Mutations in an antibody Fv modelled against an OB domain-containing protein

The target is an OB domain-containing protein from Methanomassiliicoccales, with this sequence: MNFTIKEAPGIGVEMANVKKIVDLKDREEVTMEVEVVKIFAPREFIRKDGRPGKVRNIMVKDDTGDCRLALWDDDTDLIERLGITVGSRLRCQDCYVKQTDYGTDVGKGKKGSIALI

The starting Fv, numbered sequentially along each chain, is: VH: DVQLQESGPSLVKPSQTLSLTCSVTGDSVSKNFWSWIRKFPGNRLEYMGYVSSSLNPDYNPSLKSRISITRDTSKNQYYLDLNSVTTEDTATYYCANDVLYYWGQGTLVTVSA VL: DIVLTQSPATLSVTPGNSVSLSCRASQSVFISVHWYQQKSHESPRLLIKAASQRLSGIPSRFSGSGSGTDFTLSINSVETEDFGMYFCQQAYQFPETFGGGTKLEIK

Predicted starting complex, target first:
């Protein structure tokens, strides 16, 4: 099935490679479809070079598990810009995975995107 | 369909630990966030905290170190432990799922000497 | 914590009339307000999520509106099964918090 309007047929990476949370691997870039289950307050901090930083964590799930989705700096505004609330369904495309001792973290990164679905 | 059911004592003495069980059917406690909420006399609701499959549990700061929420995936149950209770902890206790759509029936716990 | 203030505390209405219930937040919660109904001896029932999104199975006489700090639940043509408590809840940031409730009772 062709979902792309502008690219050649057969390059369906955006649609064919949706991964489940249980299958996420460290240092991988993935696409996942998830539901928001918790939103945490933004947290401000100071970087080593003295510049301000900001992060907002949200917890998301699919039918296989849950993970943390971190929104950094200007991306903390995505909550309001996209109308994200608890119960929202999201497509997180080309996002970066980091496995830690405390669980799976996913970040949007420079090339990733998040959209309501 | 998802169903939740609270169980535990209805009377607890001050300074003791209040311990409740939530039994879940129709879903797995291993894959969702699972919540405890309480309703005080006078209709005030308080979100107490949750247990998560992937992260440490997190609790309402108002309960500080008095609260523990845990799970047993083999029994498909999760639990509330509230330490050092006082009469101010008298409330109806509810278990609920992550998005607070499915709720148990609630169980009244009275803290009295 | 984000404080939600509901008003009025009690609302008396004759079935068939319409009512509006108010919820005010102590800071902006964007659109992240949910509304619950709780009847005597029952658990809370989620009616509206995200200020205005009615859940499946909820009668169309229920509607929600608002953003920022001011939110409203409206019930057009109240029916006898609608009497009970109504709570708003913010889900903008953990810990979630609830309003003190509005009791809807028969006039």
């Amino acid at each position: 099935m062709n979902f792309t309007i502008k690219e050649a047929p057969g390059i369906g990476v955006e649609m064919a490679n949706v991964k489940k949370i249980v299958d996420l691997k460290d240092r991988e870039e993935v696409t996942m479809e998830v539901e928001v289950v918790k939103i945490f307050a933004p947290r401000e901090f100071i970087r080593k070079d003295g510049r301000p930083g900001k992060v907002r964590n949200i917890m998301v799930k699919d039918d296989t598990g849950d993970c943390r989705l971190a929104l950094w700096d200007d991306d903390t505004d995505l909550i309001e810009r996209l109308g994200i609330t608890v119960g929202s369904r999201l497509r997180c495309q080309d996002c970066y995975v980091k496995q830690t001792d405390y669980g799976t973290d996913v970040g949007k990164g420079k090339k990733g995107s998040i959209a309501l679905i | 369909d998802v169903q939740l059911q609270e169980s535990g004592p209805s009377l607890v003495k001050p300074s003791q630990t209040l311990s409740l069980t939530c039994s879940v059917t129709g879903d797995s406690v291993s894959k969702n966030f699972w919540s405890w909420i309480r309703k005080f006399p006078g209709n005030r609701l308080e979100y107490m905290g949750y247990v998560s499959s992937s992260l440490n549990p997190d609790y309402n700061p108002s309960l500080k170190s008095r609260i523990s929420i845990t799970r047993d995936t083999s029994k498909n149950q999760y639990y509330l432990d509230l330490n050092s209770v006082t009469t101010e902890d008298t409330a109806t206790y509810y278990c609920a799922n992550d998005v607070l759509y499915y709720w148990g029936q609630g169980t009244l716990v009275t803290v009295s000497a | 914590d984000i404080v939600l203030t509901q008003s009025p505390a009690t609302l008396s209405v004759t079935p068939g009339n319409s009512v509006s219930l108010s919820c005010r937040a102590s800071q902006s919660v964007f659109i992240s307000v949910h509304w619950y109904q709780q009847k005597s001896h029952e658990s809370p029932r989620l009616l509206i999520k995200a200020a205005s999104q009615r859940l499946s199975g909820i009668p169309s006489r229920f509607s929600g509106s608002g953003s920022g700090t001011d939110f409203t639940l409206s019930i057009n043509s109240v029916e006898t099964e609608d009497f009970g408590m109504y709570f708003c809840q913010q889900a903008y940031q953990f810990p979630e918090t609830f309003g003190g409730g509005t009791k809807l009772e028969i006039k």

All structures are computed, and each reported effect comes from a prediction of the interface rather than a measurement.

The first step is VH Phe33→Ala + VL Glu96→Arg. Phe33 lies against target Val37, Met59 and Asp66, while Glu96 forms a salt bridge with target Lys38. The pair is predicted to be severely damaging, and no reliable complex emerges. Removing a broad ring and setting a positive charge beside a lysine could each be responsible. The starting design remains the parent sequence, the best so far and the basis for further mutations.

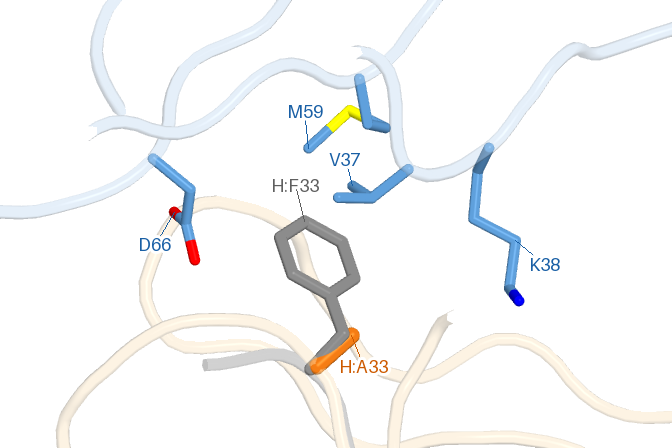
VH Phe33→Ala, laid onto the parent's pose, near target Val37, Lys38, Met59 and Asp66, with the old side chain gray, the new one orange and the target blue. Throughout, dashed lines are the polar contacts of just the one model drawn; the discussion ignores those that don't recur across predictions.

In VL Phe30→Arg + VL Gln93→Val, the original phenylalanine rests on target Glu80, in a helix, and Gly83, and the glutamine on target Ala41. The result is predicted to be very harmful. Val93 still meets Ala41, but Arg30 reaches only Glu80, and VL Tyr92 loses its hydrogen bonds to target Arg56. The disturbance thus appears to spread beyond the mutated sites.

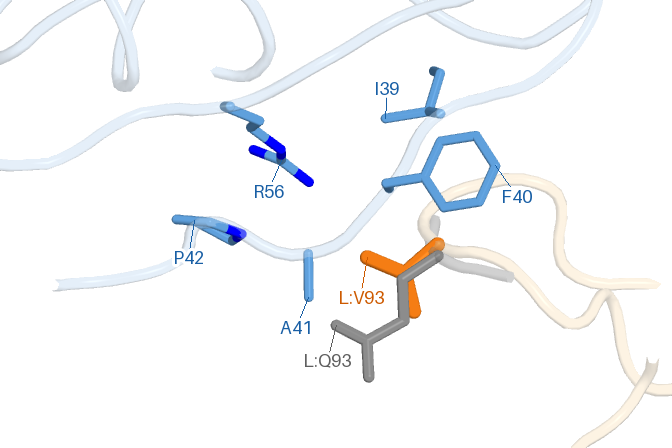
VL Gln93→Val beside target Ile39 to Pro42 and Arg56.

VH Tyr50→Trp + VL Phe94→Ile replaces two rings that both contact target Lys38 and Phe40. This is predicted to be harmful. Ile94 preserves the main-chain hydrogen bond to target Ile39 but leaves Lys38, and Trp50 leaves Phe40. The new shapes probably cover this stretch less well.

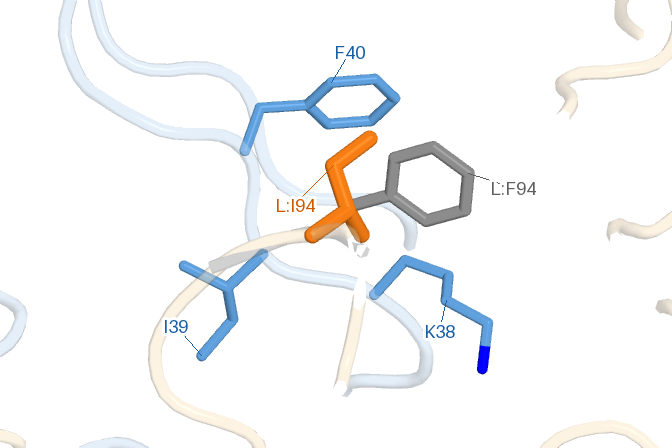
VL Phe94→Ile with target Lys38, Ile39 and Phe40.

The next step, VH Tyr50→Ser + VL Ile31→Tyr, changes the same tyrosine and an isoleucine that rests on target Thr85. The combination is predicted to be tolerated, without improving on the parent sequence, which is retained. Ser50 hydrogen-bonds to target Lys38, and Tyr31 finds no lasting partner. New hydrogen bonds from nearby VL residues to target Thr85 and Val86 may offset the lost packing.

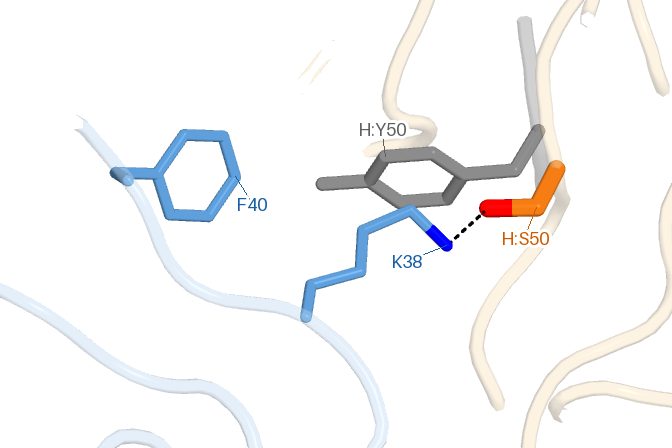
VH Tyr50→Ser near target Lys38 and Phe40.

VL Phe94→Arg + VL Glu96→Tyr alters both the ring on target Lys38 and Phe40 and the acid paired with Lys38. The change is predicted to be highly damaging, and the model cannot place the Fv with confidence. Swapping a nearby negative charge for a positive one plausibly makes the site inhospitable to the lysine.

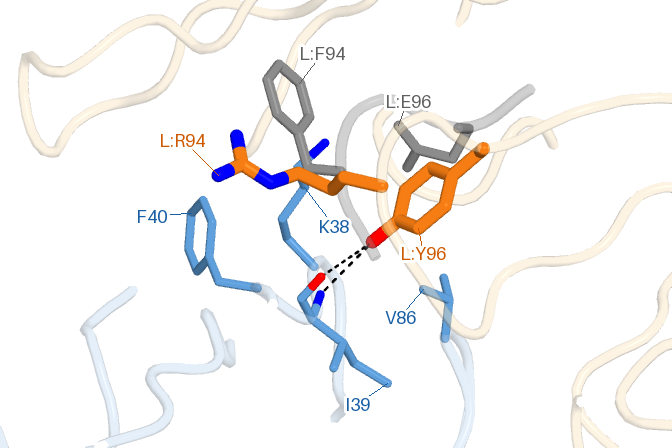
VL Phe94→Arg + VL Glu96→Tyr with target Lys38, Ile39, Phe40 and Val86.

With VH Ser35→Lys + VL Phe94→Leu, the ring on target Lys38 and Phe40 is exchanged along with a serine in CDR-H1 that only grazes Lys38. Together they are predicted to be very harmful. No dependable binding geometry results, perhaps because a long cation crowds and repels Lys38, although the missing ring may also matter.

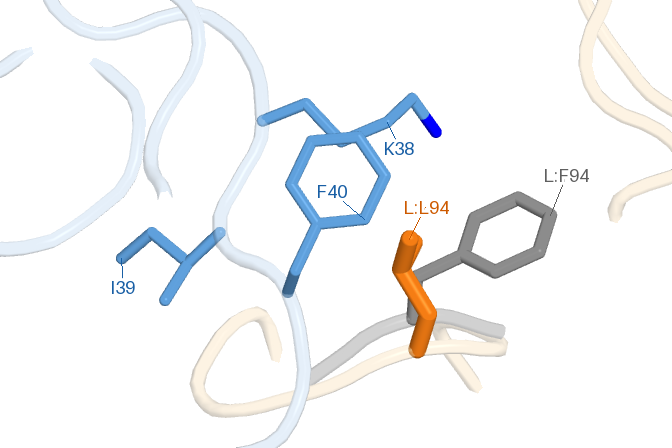
VL Phe94→Leu beside target Lys38, Ile39 and Phe40.

VL Phe30→Gly + VL Glu96→Leu involves the ring over target Glu80 and Gly83 and the salt bridge to target Lys38. This step is predicted to be severely damaging, leaving the arrangement of the complex uncertain. Glycine offers no side chain for packing and leucine cannot balance a charge, so two separate anchors are probably weakened at once.

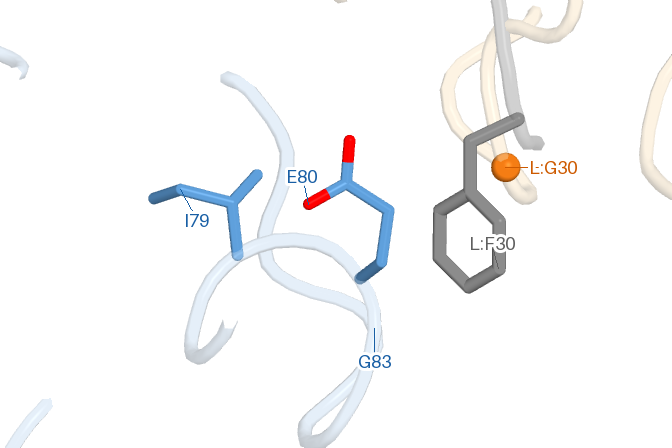
VL Phe30→Gly near target Ile79, Glu80 and Gly83.

In CDR-H2, VH Leu55→Gly + VH Asn56→Ile replaces a leucine touching target Met59 and an asparagine at the fringe of target Tyr102. The pair is predicted to be advantageous and enters the parent sequence. Neither new residue contacts the target consistently. Elsewhere, VH Asn32 gains a hydrogen bond to target Lys61, while VH Asp98 loses its main-chain bond to target Lys38 and approaches the like-charged target Glu35. Glycine may let the loop settle differently, but the contacts do not clearly explain the gain.

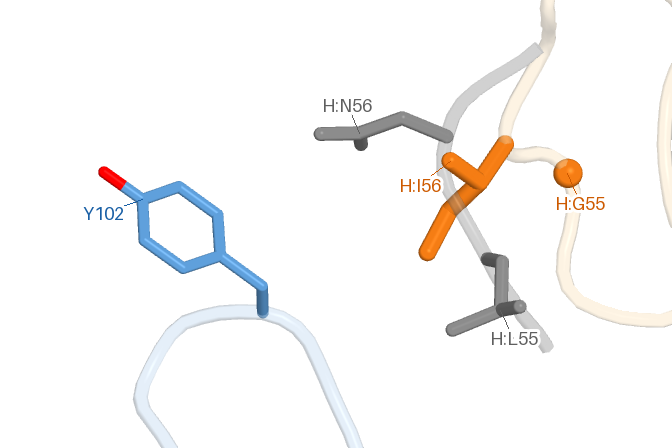
VH Leu55→Gly + VH Asn56→Ile near target Tyr102, with the old binder laid onto the new pose.

VH Ser52→Thr + VL Ser32→Ala modifies a serine hydrogen-bonded to target Asp66 and another in marginal contact with target Ile84 and Thr85. These modest chemical changes are predicted to be very harmful. Ala32 settles against Thr85, but Thr52 scarcely reaches Asp66, and VH Ser54 also loses its hydrogen bonds to that aspartate. The added methyl group may upset the loop's close fit around the carboxylate.

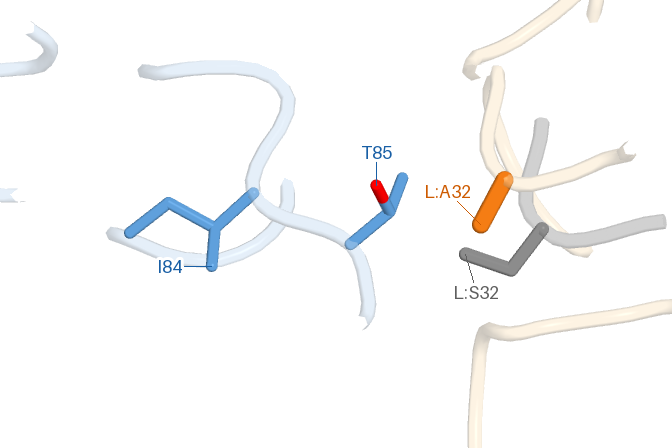
VL Ser32→Ala with target Ile84 and Thr85.

The following step is VH Asp98→Asn + VL Ala91→Asp. Asp98, in CDR-H3, touches target Val37 and pairs with target Lys61 while lying close to target Glu35; Ala91 rests on target Val86. The mutations are predicted to be helpful, and both are carried forward. Asn98 hydrogen-bonds to the Val37 backbone and to target Lys38, Asp91 stays on Val86, and VH Phe33 now also contacts Lys38. A neutral amide can donate hydrogen bonds and escapes repulsion from Glu35, which may outweigh the lost salt bridge, though Asp91 could share the credit.

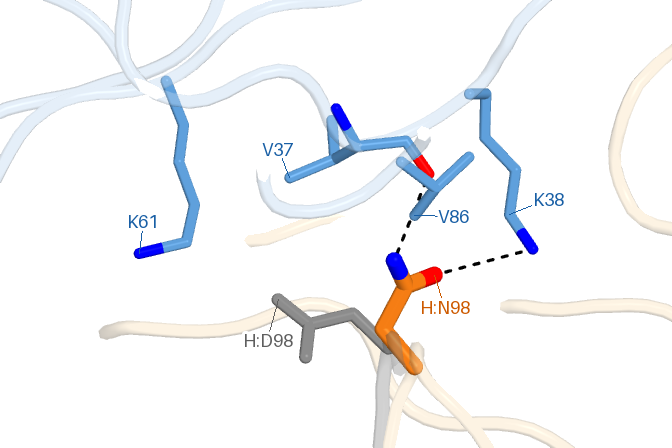
VH Asp98→Asn among target Val37, Lys38, Lys61 and Val86.

VL Phe30→Tyr + VL Glu96→Arg acts on a ring that now spans target Ile79, Glu80 and Gly83, and on the salt bridge to target Lys38. In this background the pair is predicted to be highly damaging. Tyr30 retains only Glu80, and Arg96 makes just a glancing contact with target Val86. Lys38 pairs with VH Asp58 instead and parts from VH Phe33 and Tyr47, suggesting that the reversed charge drives it from its site.

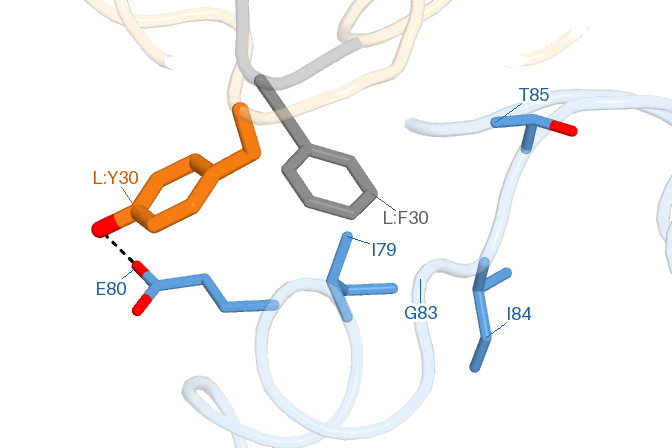
VL Phe30→Tyr near target Ile79, Glu80 and Gly83 to Thr85.

VL Phe94→Tyr + VL Glu96→Asp changes the residue that meets target Ile39 and Phe40, together with the acidic partner of target Lys38. It is predicted to be harmless, with no gain to justify a new parent sequence. Tyr94 reproduces the phenylalanine's contacts, whereas the shorter Asp96 hardly reaches Lys38. Keeping an aromatic ring and a nearby negative charge may be enough, even without a close salt bridge.

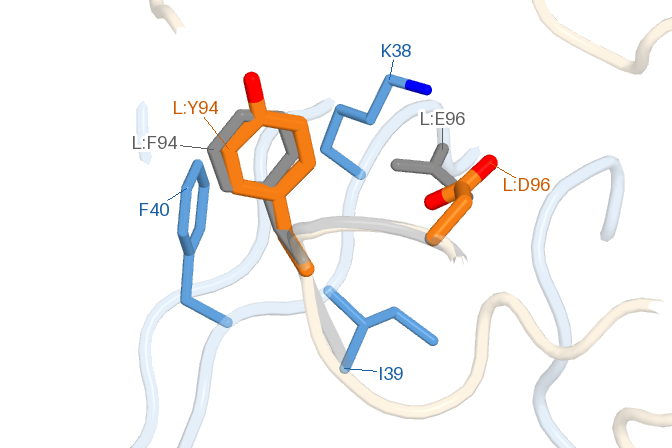
VL Phe94→Tyr + VL Glu96→Asp with target Lys38, Ile39 and Phe40.

In VH Tyr50→Lys + VL Asp91→Gly, the outgoing residues lie against target Lys38 and Val86, respectively. The step is predicted to be severely harmful and yields no trustworthy model of the complex. Since serine was accepted at VH 50, the charge introduced beside Lys38 is a likelier problem than the missing ring; losing the VL aspartate could compound it.

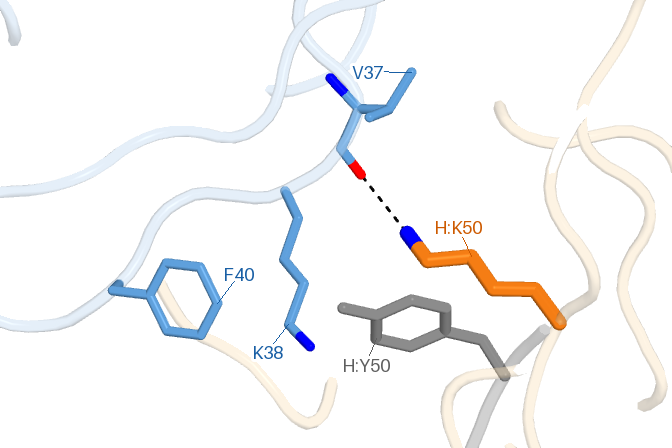
VH Tyr50→Lys near target Val37, Lys38 and Phe40.

VH Ser54→Gly + VH Val99→Leu concerns a serine that bonds to target Asp66 through both main chain and hydroxyl, and a valine just brushing target Val86. The exchange is predicted to be tolerated but brings no advance, so it is not adopted. Gly54 keeps the main-chain bond, Leu99 packs against Val86, and VL Lys49 bonds to the Val86 backbone. Either the hydroxyl is dispensable or these gains compensate for it.

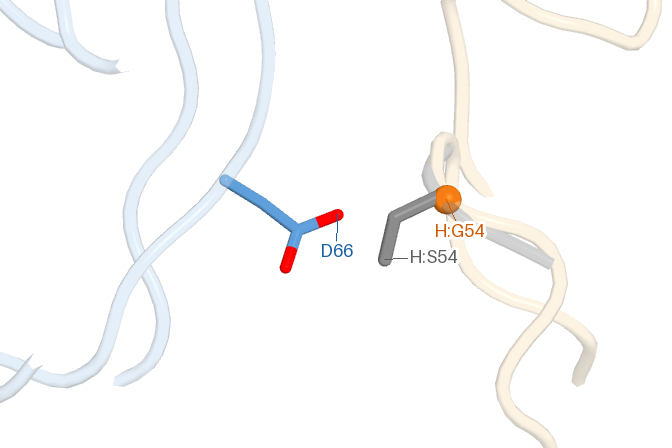
VH Ser54→Gly beside target Asp66.

VH Ser54→Lys + VL Ser32→Tyr enlarges the same partner of target Asp66 and a serine that skims target Thr85. The pair is predicted to be very damaging. Lys54 still hydrogen-bonds to Asp66, and Tyr32 engages target Ile84 and Thr85, but VL Phe30 comes off target Gly83 and VL Ile31 off Thr85. The tyrosine may be making its contacts at the expense of its neighbours' fit.

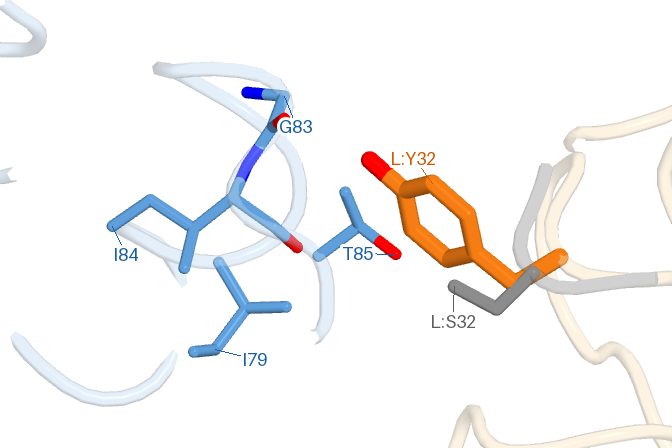
VL Ser32→Tyr with target Ile79 and Gly83 to Thr85.

VH Asn98→Ala + VL Asp91→Phe revisits the amide bonded to target Val37 and Lys38 and the aspartate on target Val86. Compared with the parent sequence, it is predicted to be severely harmful. Ala98 offers only a main-chain bond to Lys38. Phe91 remains on Val86, but VL Phe30 leaves target Glu80 and VL Tyr92 loses its main-chain bond to target Arg56. Lost polar bonding and added bulk may both contribute.

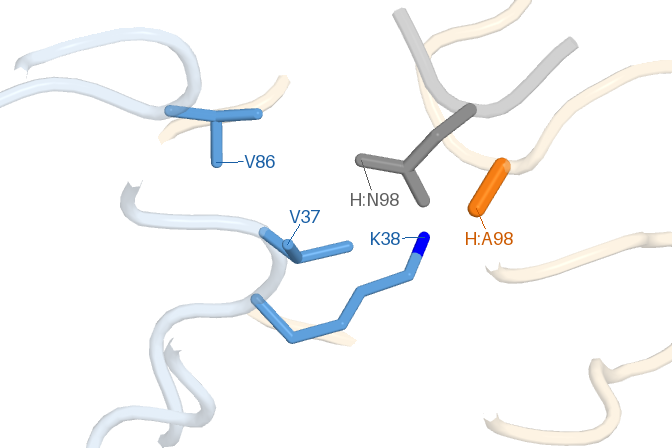
VH Asn98→Ala near target Val37, Lys38 and Val86.

Within CDR-L1, VL Phe30→Leu + VL Ser32→Phe replaces the ring on target Ile79, Glu80 and Gly83 and the serine at the edge of target Thr85. This is predicted to be damaging. Leu30 keeps Ile79 and Glu80, while Phe32 spreads over target Ile79, Gly83, Ile84 and Thr85. The wider contact does not explain the decline, though the ring may fit less comfortably in its new position.

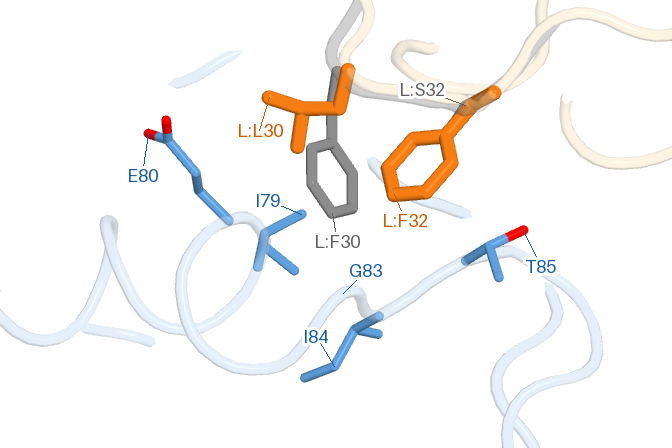
VL Phe30→Leu + VL Ser32→Phe with target Ile79, Glu80 and Gly83 to Thr85.

VH Ser54→Thr + VL Gln93→Ile alters the serine bonded to target Asp66 and the glutamine on target Ala41. The pair is predicted to be harmless, and with no gain the parent sequence stands. Thr54 preserves the hydrogen bonds and packs against target Gly65 and Asp66; Ile93 stays on Ala41. Acceptance of a branched side chain here suggests that the earlier damage from VL Phe30→Arg + VL Gln93→Val owed more to the arginine.

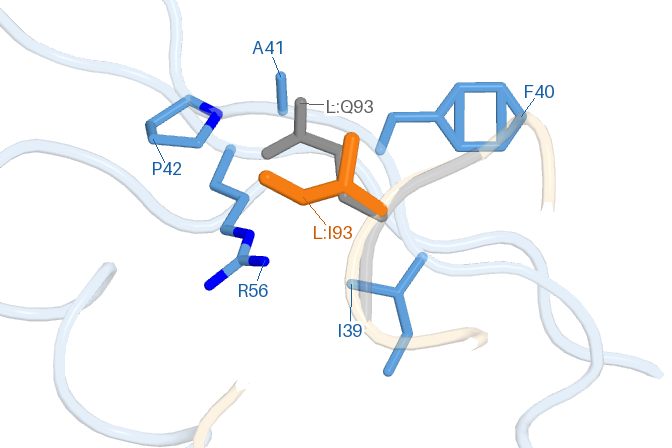
VL Gln93→Ile beside target Ile39 to Pro42 and Arg56.

The best design overall carries VH Leu55→Gly + VH Asn56→Ile + VH Asp98→Asn + VL Ala91→Asp. Its interface is modelled with confidence and is predicted to be far better than the starting one. Its sequence is: VH: DVQLQESGPSLVKPSQTLSLTCSVTGDSVSKNFWSWIRKFPGNRLEYMGYVSSSGIPDYNPSLKSRISITRDTSKNQYYLDLNSVTTEDTATYYCANNVLYYWGQGTLVTVSA VL: DIVLTQSPATLSVTPGNSVSLSCRASQSVFISVHWYQQKSHESPRLLIKAASQRLSGIPSRFSGSGSGTDFTLSINSVETEDFGMYFCQQDYQFPETFGGGTKLEIK

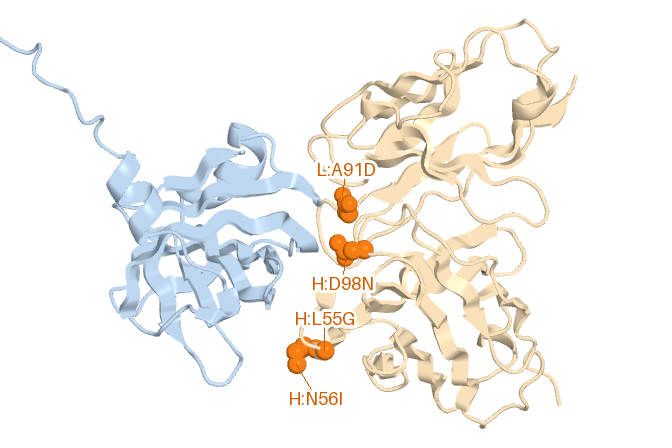
The whole final complex, with the target pale blue, the Fv pale orange and side chains that differ from the start as orange spheres.

Because the mutations come in pairs, preferences at single positions remain inferences. The predictions favor a binder organized around target Lys38, with an acid at VL 96, a neutral amide at VH 98, hydrogen bonding from VH Tyr47 and packing from VH Phe33, which also covers target Val37 and Met59. Beside this site they favor phenylalanine or tyrosine at VL 94, lying on target Phe40 with its main chain bonded to target Ile39. Target Asp66 is best met by small hydrogen-bonding residues at VH 52 to 54, followed by Gly55 and Ile56. On the VL side, the favored arrangement keeps Phe30 over target Ile79, Glu80 and Gly83, serine at 32, Asp91 on target Val86 and Tyr92 bonded to target Arg56. VH 54, VH 99 and VL 93 allow some variation. The predictions weigh against positive charge around target Lys38, loss of the acid at VL 96, replacement of VL Phe30, and bulky rings at VL 32, even when those rings add contacts.